# Nanobody variants against a Bradyrhizobium DUF2158 protein

The target was a DUF2158 domain-containing protein from Bradyrhizobium.

Target sequence: MELKAGDIVMLKSGGQPLTVADVKGDDVICLWMGAEGDLFRETLPLAVLEHLEELDDEDEDEDDEDEE

Starting nanobody, numbered sequentially along the chain: EVQLLESGGGEVQPGGSLRLSCAASGFTGSVSIESWYRQAPGKQREWVSTIISARIPTYAESVKGRFTISRDNAKNTLYLQMSSLRAEDTAVYYCAKVLVYEDSDSGELKDALYWGQGTLVTVKP

This is the structural model for those sequences.
Amino acid sequence: MELKAGDIVMLKSGGQPLTVADVKGDDVICLWMGAEGDLFRETLPLAVLEHLEELDDEDEDEDDEDEE
Amino acid sequence: EVQLLESGGGEVQPGGSLRLSCAASGFTGSVSIESWYRQAPGKQREWVSTIISARIPTYAESVKGRFTISRDNAKNTLYLQMSSLRAEDTAVYYCAKVLVYEDSDSGELKDALYWGQGTLVTVKP
Repeated sequence: MELKAGDIVMLKSGGQPLTVADVKGDDVICLWMGAEGDLFRETLPLAVLEHLEELDDEDEDEDDEDEE
Repeated sequence: EVQLLESGGGEVQPGGSLRLSCAASGFTGSVSIESWYRQAPGKQREWVSTIISARIPTYAESVKGRFTISRDNAKNTLYLQMSSLRAEDTAVYYCAKVLVYEDSDSGELKDALYWGQGTLVTVKP
């Protein structure tokens, strides 16, 4: 599993989706917002995370970019 | 210089619908988390809904099935479609956005949280 900033993950134990702010080796910096609007930032091991976002959206034929 | 401006609030009867908008300007990074919160008079601010990376919506139990969060990337605008409104939904609604950007001083990825000023929704008893 390869993660990058902007990817969406969750703890393998469950809970709310988290956003990846940065990846430094096996340390994943995750962001989420709390019930009262606080921003939380925690470093979690890659081994406890699952990639939540599916990459199947590439079949949607999005034409955002030029080529050439 | 990100600025967030909510609109679309107003008075509505029970069972009615409203669509809130949150327009953003000065955007200079990747938007990673976009949320709606609300605060009724004399109460703590509470979470309503979040959309992550414009793709994954989540909702508080009290609004599931009645509210829909969405985003228009071309207009850089976040929406909250509210239906089946109840008196308990009366509150000032705030949008919040978390941006991730590269800090030019350190070269590290950083995050910043921005809030709008709020729009009032009143559901008559």

All structures and binding outcomes reported here were computed, and none was measured.

## 1. S35F + A96F

S35F + A96F was predicted to bind far worse than the starting design, which remained the baseline. Binder S35 and A96 both lay against target M33, S35 only lightly, and the variant could not be placed reliably. Two aromatic rings probably overfilled the space around that methionine.

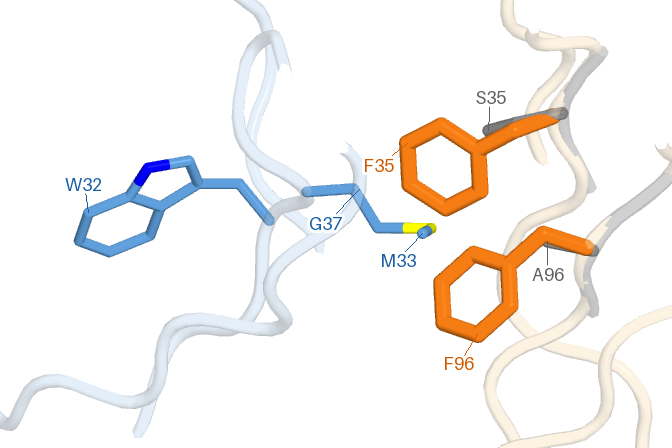
S35F + A96F laid onto the baseline pose, with old side chains gray, new ones orange and target W32, M33 and G37 blue. Dashes in these pictures mark polar contacts in a single prediction; only those that persist from model to model count as bonds in the text.

## 2. S30L + I56Y

S30L + I56Y came out ahead in the prediction and became the baseline. In CDR1, L30 reached target A5, whereas serine had no stable partner. In CDR2, Y56 kept the contacts with target I8 and L52 and added P17, although binder T58 and A96 packed less closely. The broader ring may have covered this nonpolar patch better, but either mutation could have supplied the gain.

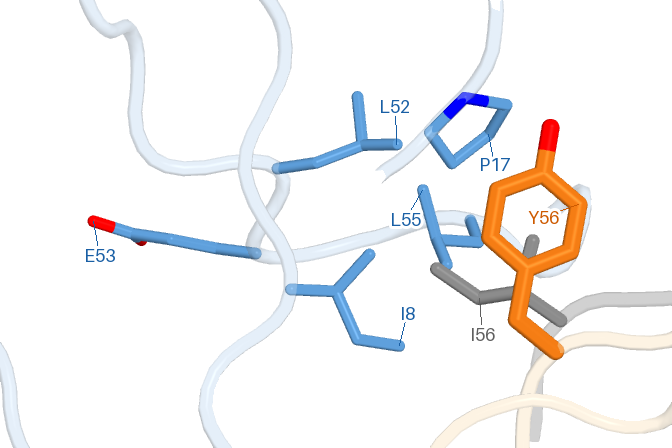
I56Y beside target I8, P17 and L52.

## 3. L30V + L109I

L30V + L109I was a better predicted binder and was carried forward. V30 gave up target A5, suggesting that this contact was dispensable. In CDR3, I109 retained target D22, added A21 and formed a backbone hydrogen bond to R41. Branching nearer the backbone may have suited this strand surface.

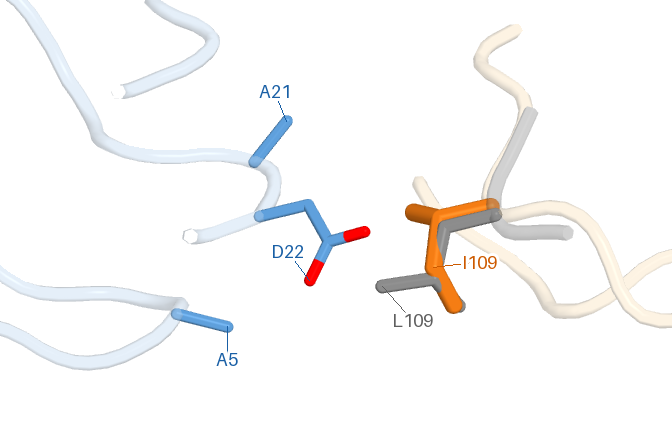
L109I near target A5, A21 and D22.

## 4. S32G + S35Y

With S32G + S35Y, the design fell far behind in the prediction. Y35 pressed on target M33, while G32 traded light contacts with target T19 and L31 for one with I8. The pose shifted, and binder I33 lost target T19, L31 and W32. As in variant 1, a ring at position 35 seemed too bulky.

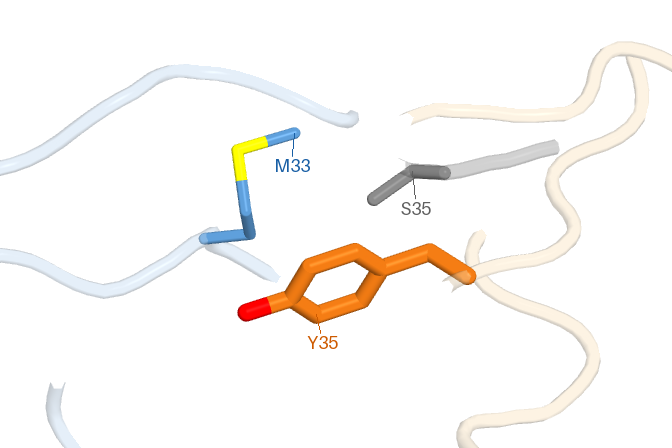
S35Y against target M33.

## 5. I52W + I109L

I52W + I109L made a much poorer predicted binder. W52 kept target I8 and P17 but exchanged T19 for L18, and neighbouring binder residues S53 and R55 lost hydrogen bonds to target T19 and G6. Tryptophan may have displaced CDR2. The return to L109 also removed contacts with target A21 and R41.

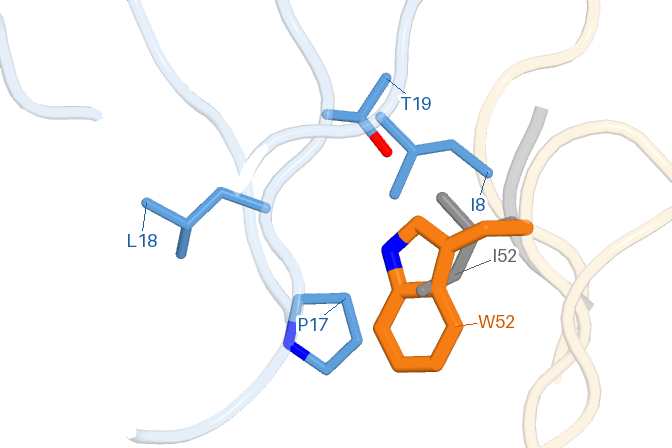
I52W among target I8, P17, L18 and T19.

## 6. R55F + A96N

R55F + A96N was predicted to bind much worse. Binder R55 had formed a salt bridge with target E54, hydrogen-bonded to the G6 backbone and rested on I8. Phenylalanine offered only nonpolar contact, with target I8 and L52. N96 grazed target M33 as alanine had, but binder V98 lost its contact there.

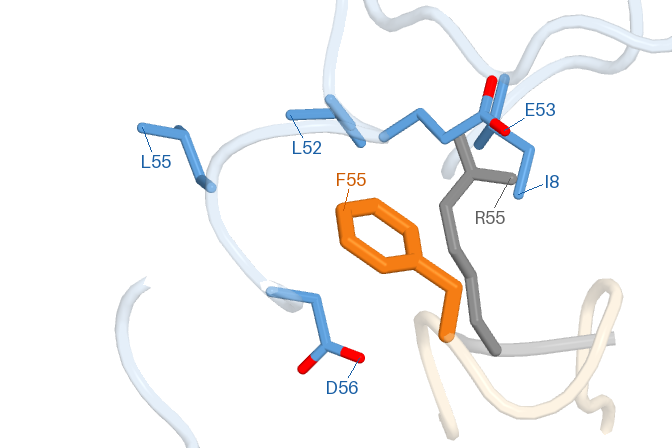
R55F near target I8, L52 and E53, with the old binder laid onto the new pose.

## 7. R55K + V98I

R55K + V98I came out far behind in the prediction, with no dependable pose. Lysine kept the charge but lacked arginine's branched head, which may be needed to engage target G6 and E54 together. Isoleucine added bulk where binder V98 had already met target M33 and L39.

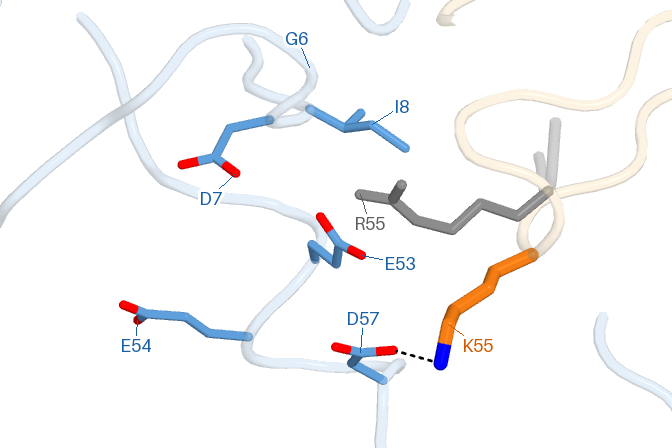
R55K near target G6, I8 and E54.

## 8. P57I + T58M

P57I + T58M was a poorer predicted binder. M58 packed against target P17, which threonine had only brushed, but binder I52 lost that contact, and S53 and R55 lost hydrogen bonds to target T19 and G6. Neither residue at binder position 57 steadily touched the target, so any effect of removing proline probably came through backbone shape.

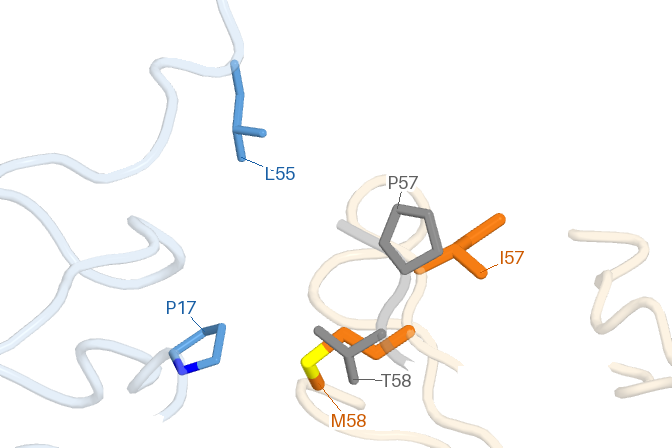
P57I + T58M with target P17 and L55.

## 9. R55Y + A96M

The prediction put R55Y + A96M far behind the baseline. No reliable complex emerged, leaving the cause uncertain. Tyrosine could not replace the salt bridge to target E54, and a methionine at binder position 96 may have crowded target M33.

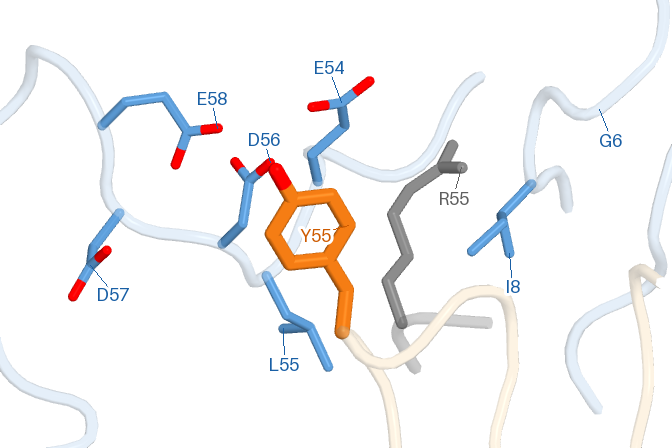
R55Y laid onto the baseline pose near target G6, I8 and E54.

## 10. V98I + I109R

V98I + I109R was predicted to bind far worse. I98 still met target M33 and L39, while R109 touched target A5 and D22 but lost A21 and the bond to R41. Binder I33 also lost target L31 and W32. Both V98I variants fared badly, hinting at a tight fit, although neither isolated that mutation.

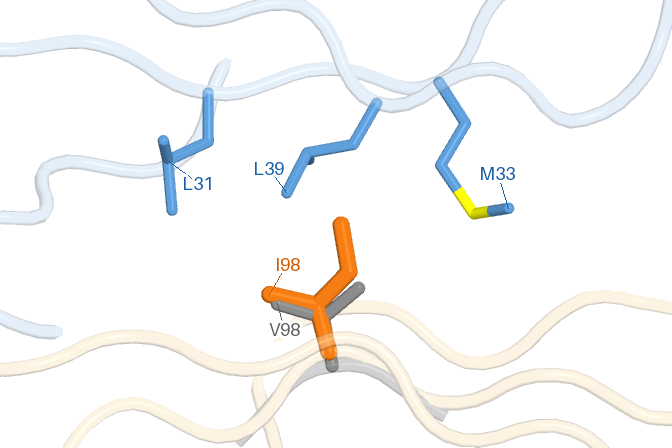
V98I beside target L31, M33 and L39, with the old binder laid onto the new pose.

## 11. S32V + A112G

S32V + A112G came out behind in the prediction. V32 settled on target T19, but binder I52 lost that contact, and hydrogen bonds from binder R55 to target G6 and binder I109 to target R41 disappeared. G112, like the alanine before it, had no lasting contact and may have loosened CDR3.

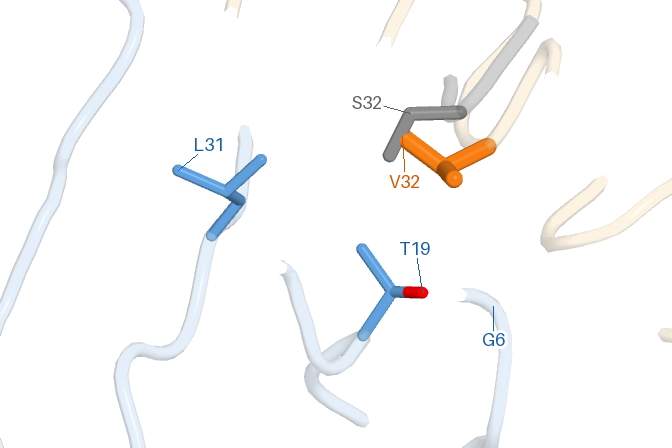
S32V near target G6, T19 and L31.

## 12. R55T + D111Y

R55T + D111Y gave a far poorer predicted binder. The short T55 only grazed target I8, and Y111 lay across target L31, L39 and R41 without aspartate's charge. The added packing apparently could not offset losing the salt bridges to target E54 and R41.

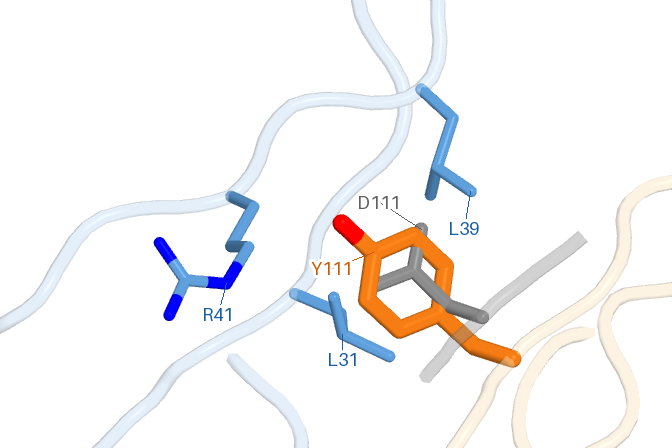
D111Y against target L31, L39 and R41.

## 13. S32L + S35F

S32L + S35F was predicted to bind much worse and yielded no trustworthy pose. Binder S32 had lightly touched target T19 and L31, as S35 had target M33. Every aromatic tried at position 35 accompanied a large loss, suggesting that light contact did not mean spare room.

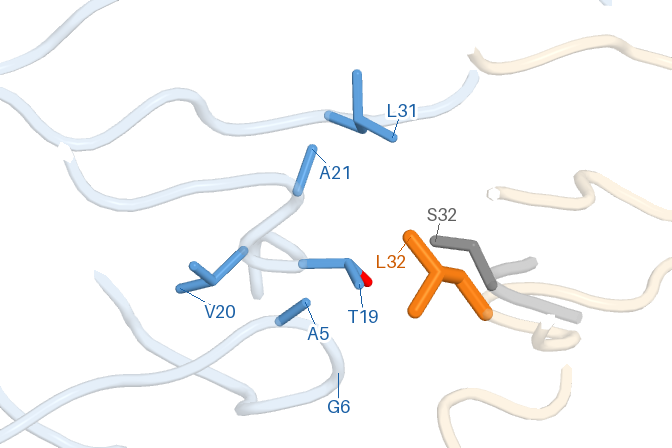
S32L near target G6, T19, A21 and L31.

## 14. S32V + T58S

S32V + T58S was a poorer predicted binder than the baseline. V32 again packed against target T19, and S58 lost threonine's faint contact with target P17. Binder R55 gained a salt bridge to target E53 but left G6 and I8. Together with variant 11, this suggested that V32 disturbed CDR2.

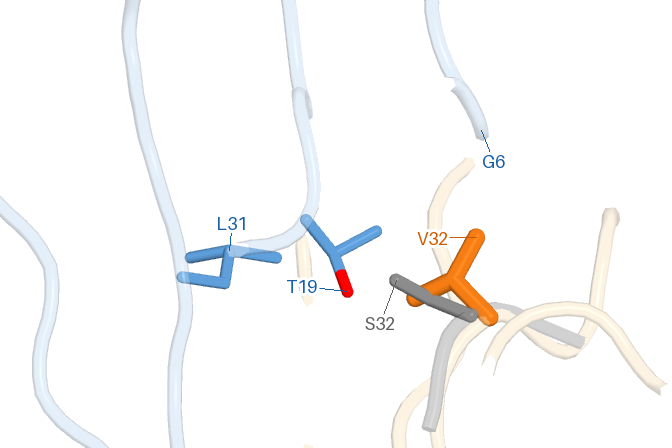
S32V beside target G6, T19 and L31.

## 15. I33W + I52N

I33W + I52N fell far behind in the prediction, and its placement was uncertain. Binder I33 had covered target T19, L31, W32 and M33, where tryptophan was probably too large. Asparagine put a polar group where binder I52 had packed against target I8, P17 and T19.

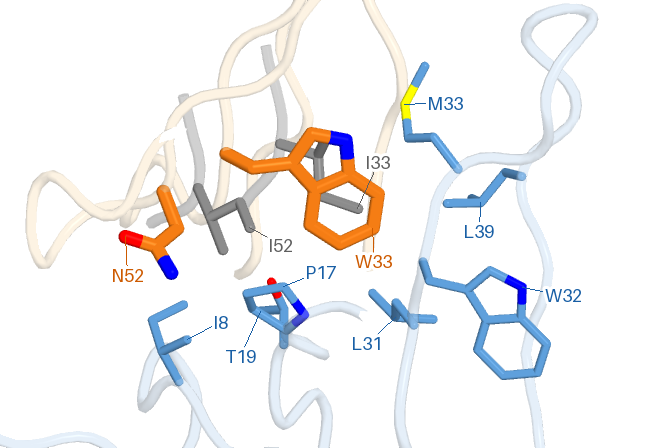
I33W + I52N with target I8, P17, T19, L31, W32 and M33.

## 16. I52L + D111E

I52L + D111E was predicted to bind better and became the baseline. Binder L52 kept isoleucine's partners, target I8, P17 and T19. E111 preserved the salt bridge to target R41 and extended its packing from L31 to L39 and R41. Glutamate thus matched the reach of tyrosine in variant 12 while keeping the charge, a plausible benefit that was not tested alone. Target T19 switched its hydrogen bond from binder S53 to S32, and binder V100 gained target A21.

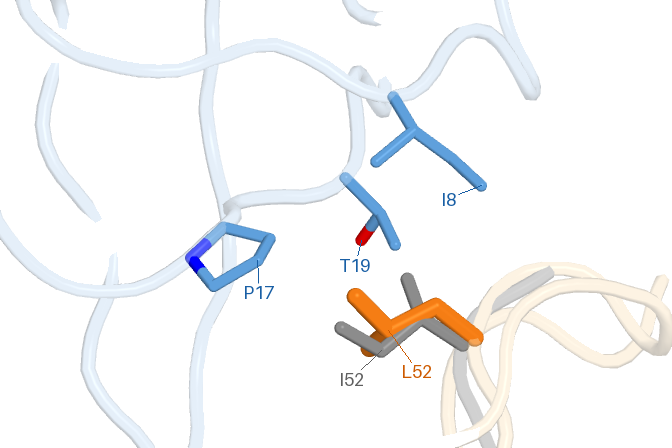
I52L against target I8, P17 and T19.

## 17. R55N + V98F

Against the new baseline, R55N + V98F was a much poorer predicted binder, with no reliable pose. The short, neutral asparagine could not form a salt bridge with target E54, and phenylalanine probably exceeded the space beside target M33 and L39.

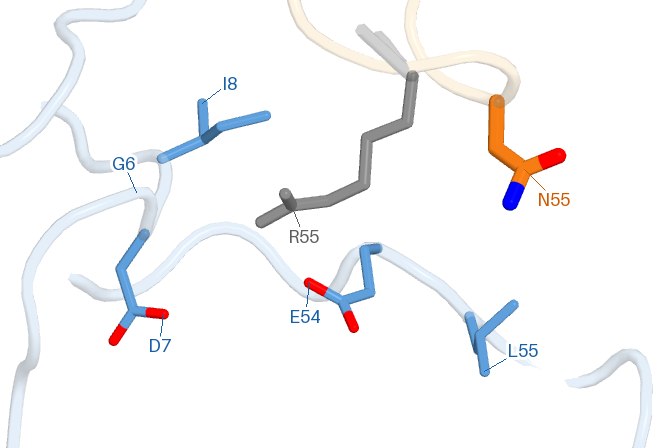
R55N laid onto the baseline pose near target G6, I8 and E54.

## 18. R55H + L113F

R55H + L113F came out far behind in the prediction. H55 hydrogen-bonded to target E53 but gave up G6, I8 and E54. F113 kept leucine's contacts with target M33 and L39, so the lost arginine seemed the likelier cause, though crowding by the ring could not be excluded.

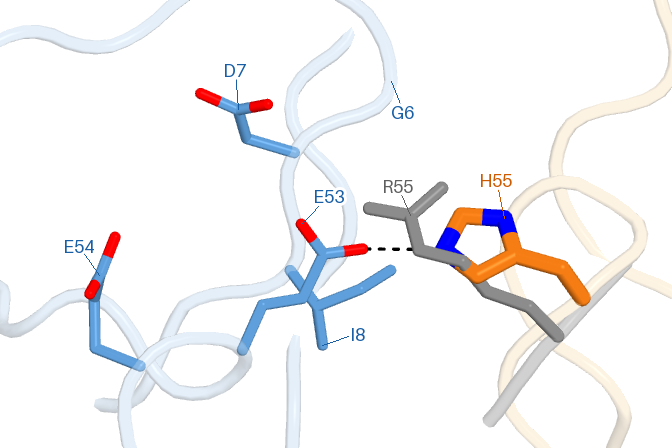
R55H near target G6, I8, E53 and E54.

## Final design and predicted preferences

Variant 16 was the best overall. It carried S30V + I52L + I56Y + L109I + D111E and was predicted to bind far better than the starting design.

Final sequence: EVQLLESGGGEVQPGGSLRLSCAASGFTGVVSIESWYRQAPGKQREWVSTILSARYPTYAESVKGRFTISRDNAKNTLYLQMSSLRAEDTAVYYCAKVLVYEDSDSGEIKEALYWGQGTLVTVKP

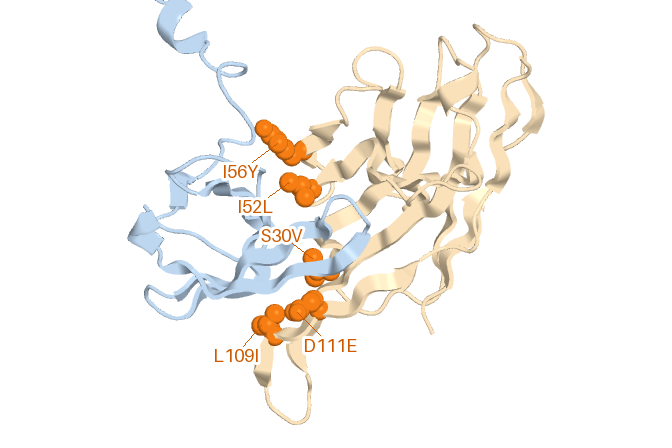
The final complex, with the target pale blue, the binder pale orange and side chains that differ from the start as orange spheres.

The predictions favored a close, largely nonpolar fit around target L31, M33 and L39, supplied by binder I33, V98 and L113 with framework Y37 and W115. Framework Y37, R45 and W47 also hydrogen-bonded to the target backbone from G34 to E36, but were never varied. At the patch around target I8 and P17, the favored binders had a medium aliphatic residue at position 52 and tyrosine at 56. Isoleucine at binder position 109 covered target A21 and D22.

The predictions also favored matched charges, with binder R55 facing target E54 and an acidic residue at binder position 111, glutamate in the best design, facing target R41. Every replacement of R55, even lysine, accompanied a large predicted loss.

Because mutations came in pairs, these preferences remained inferences. On the binder, the predictions favored keeping R55, serine at 32 and 35, alanine at 96 and valine at 98, and avoiding tryptophan at 33 or 52 and any added packing that cost a salt bridge.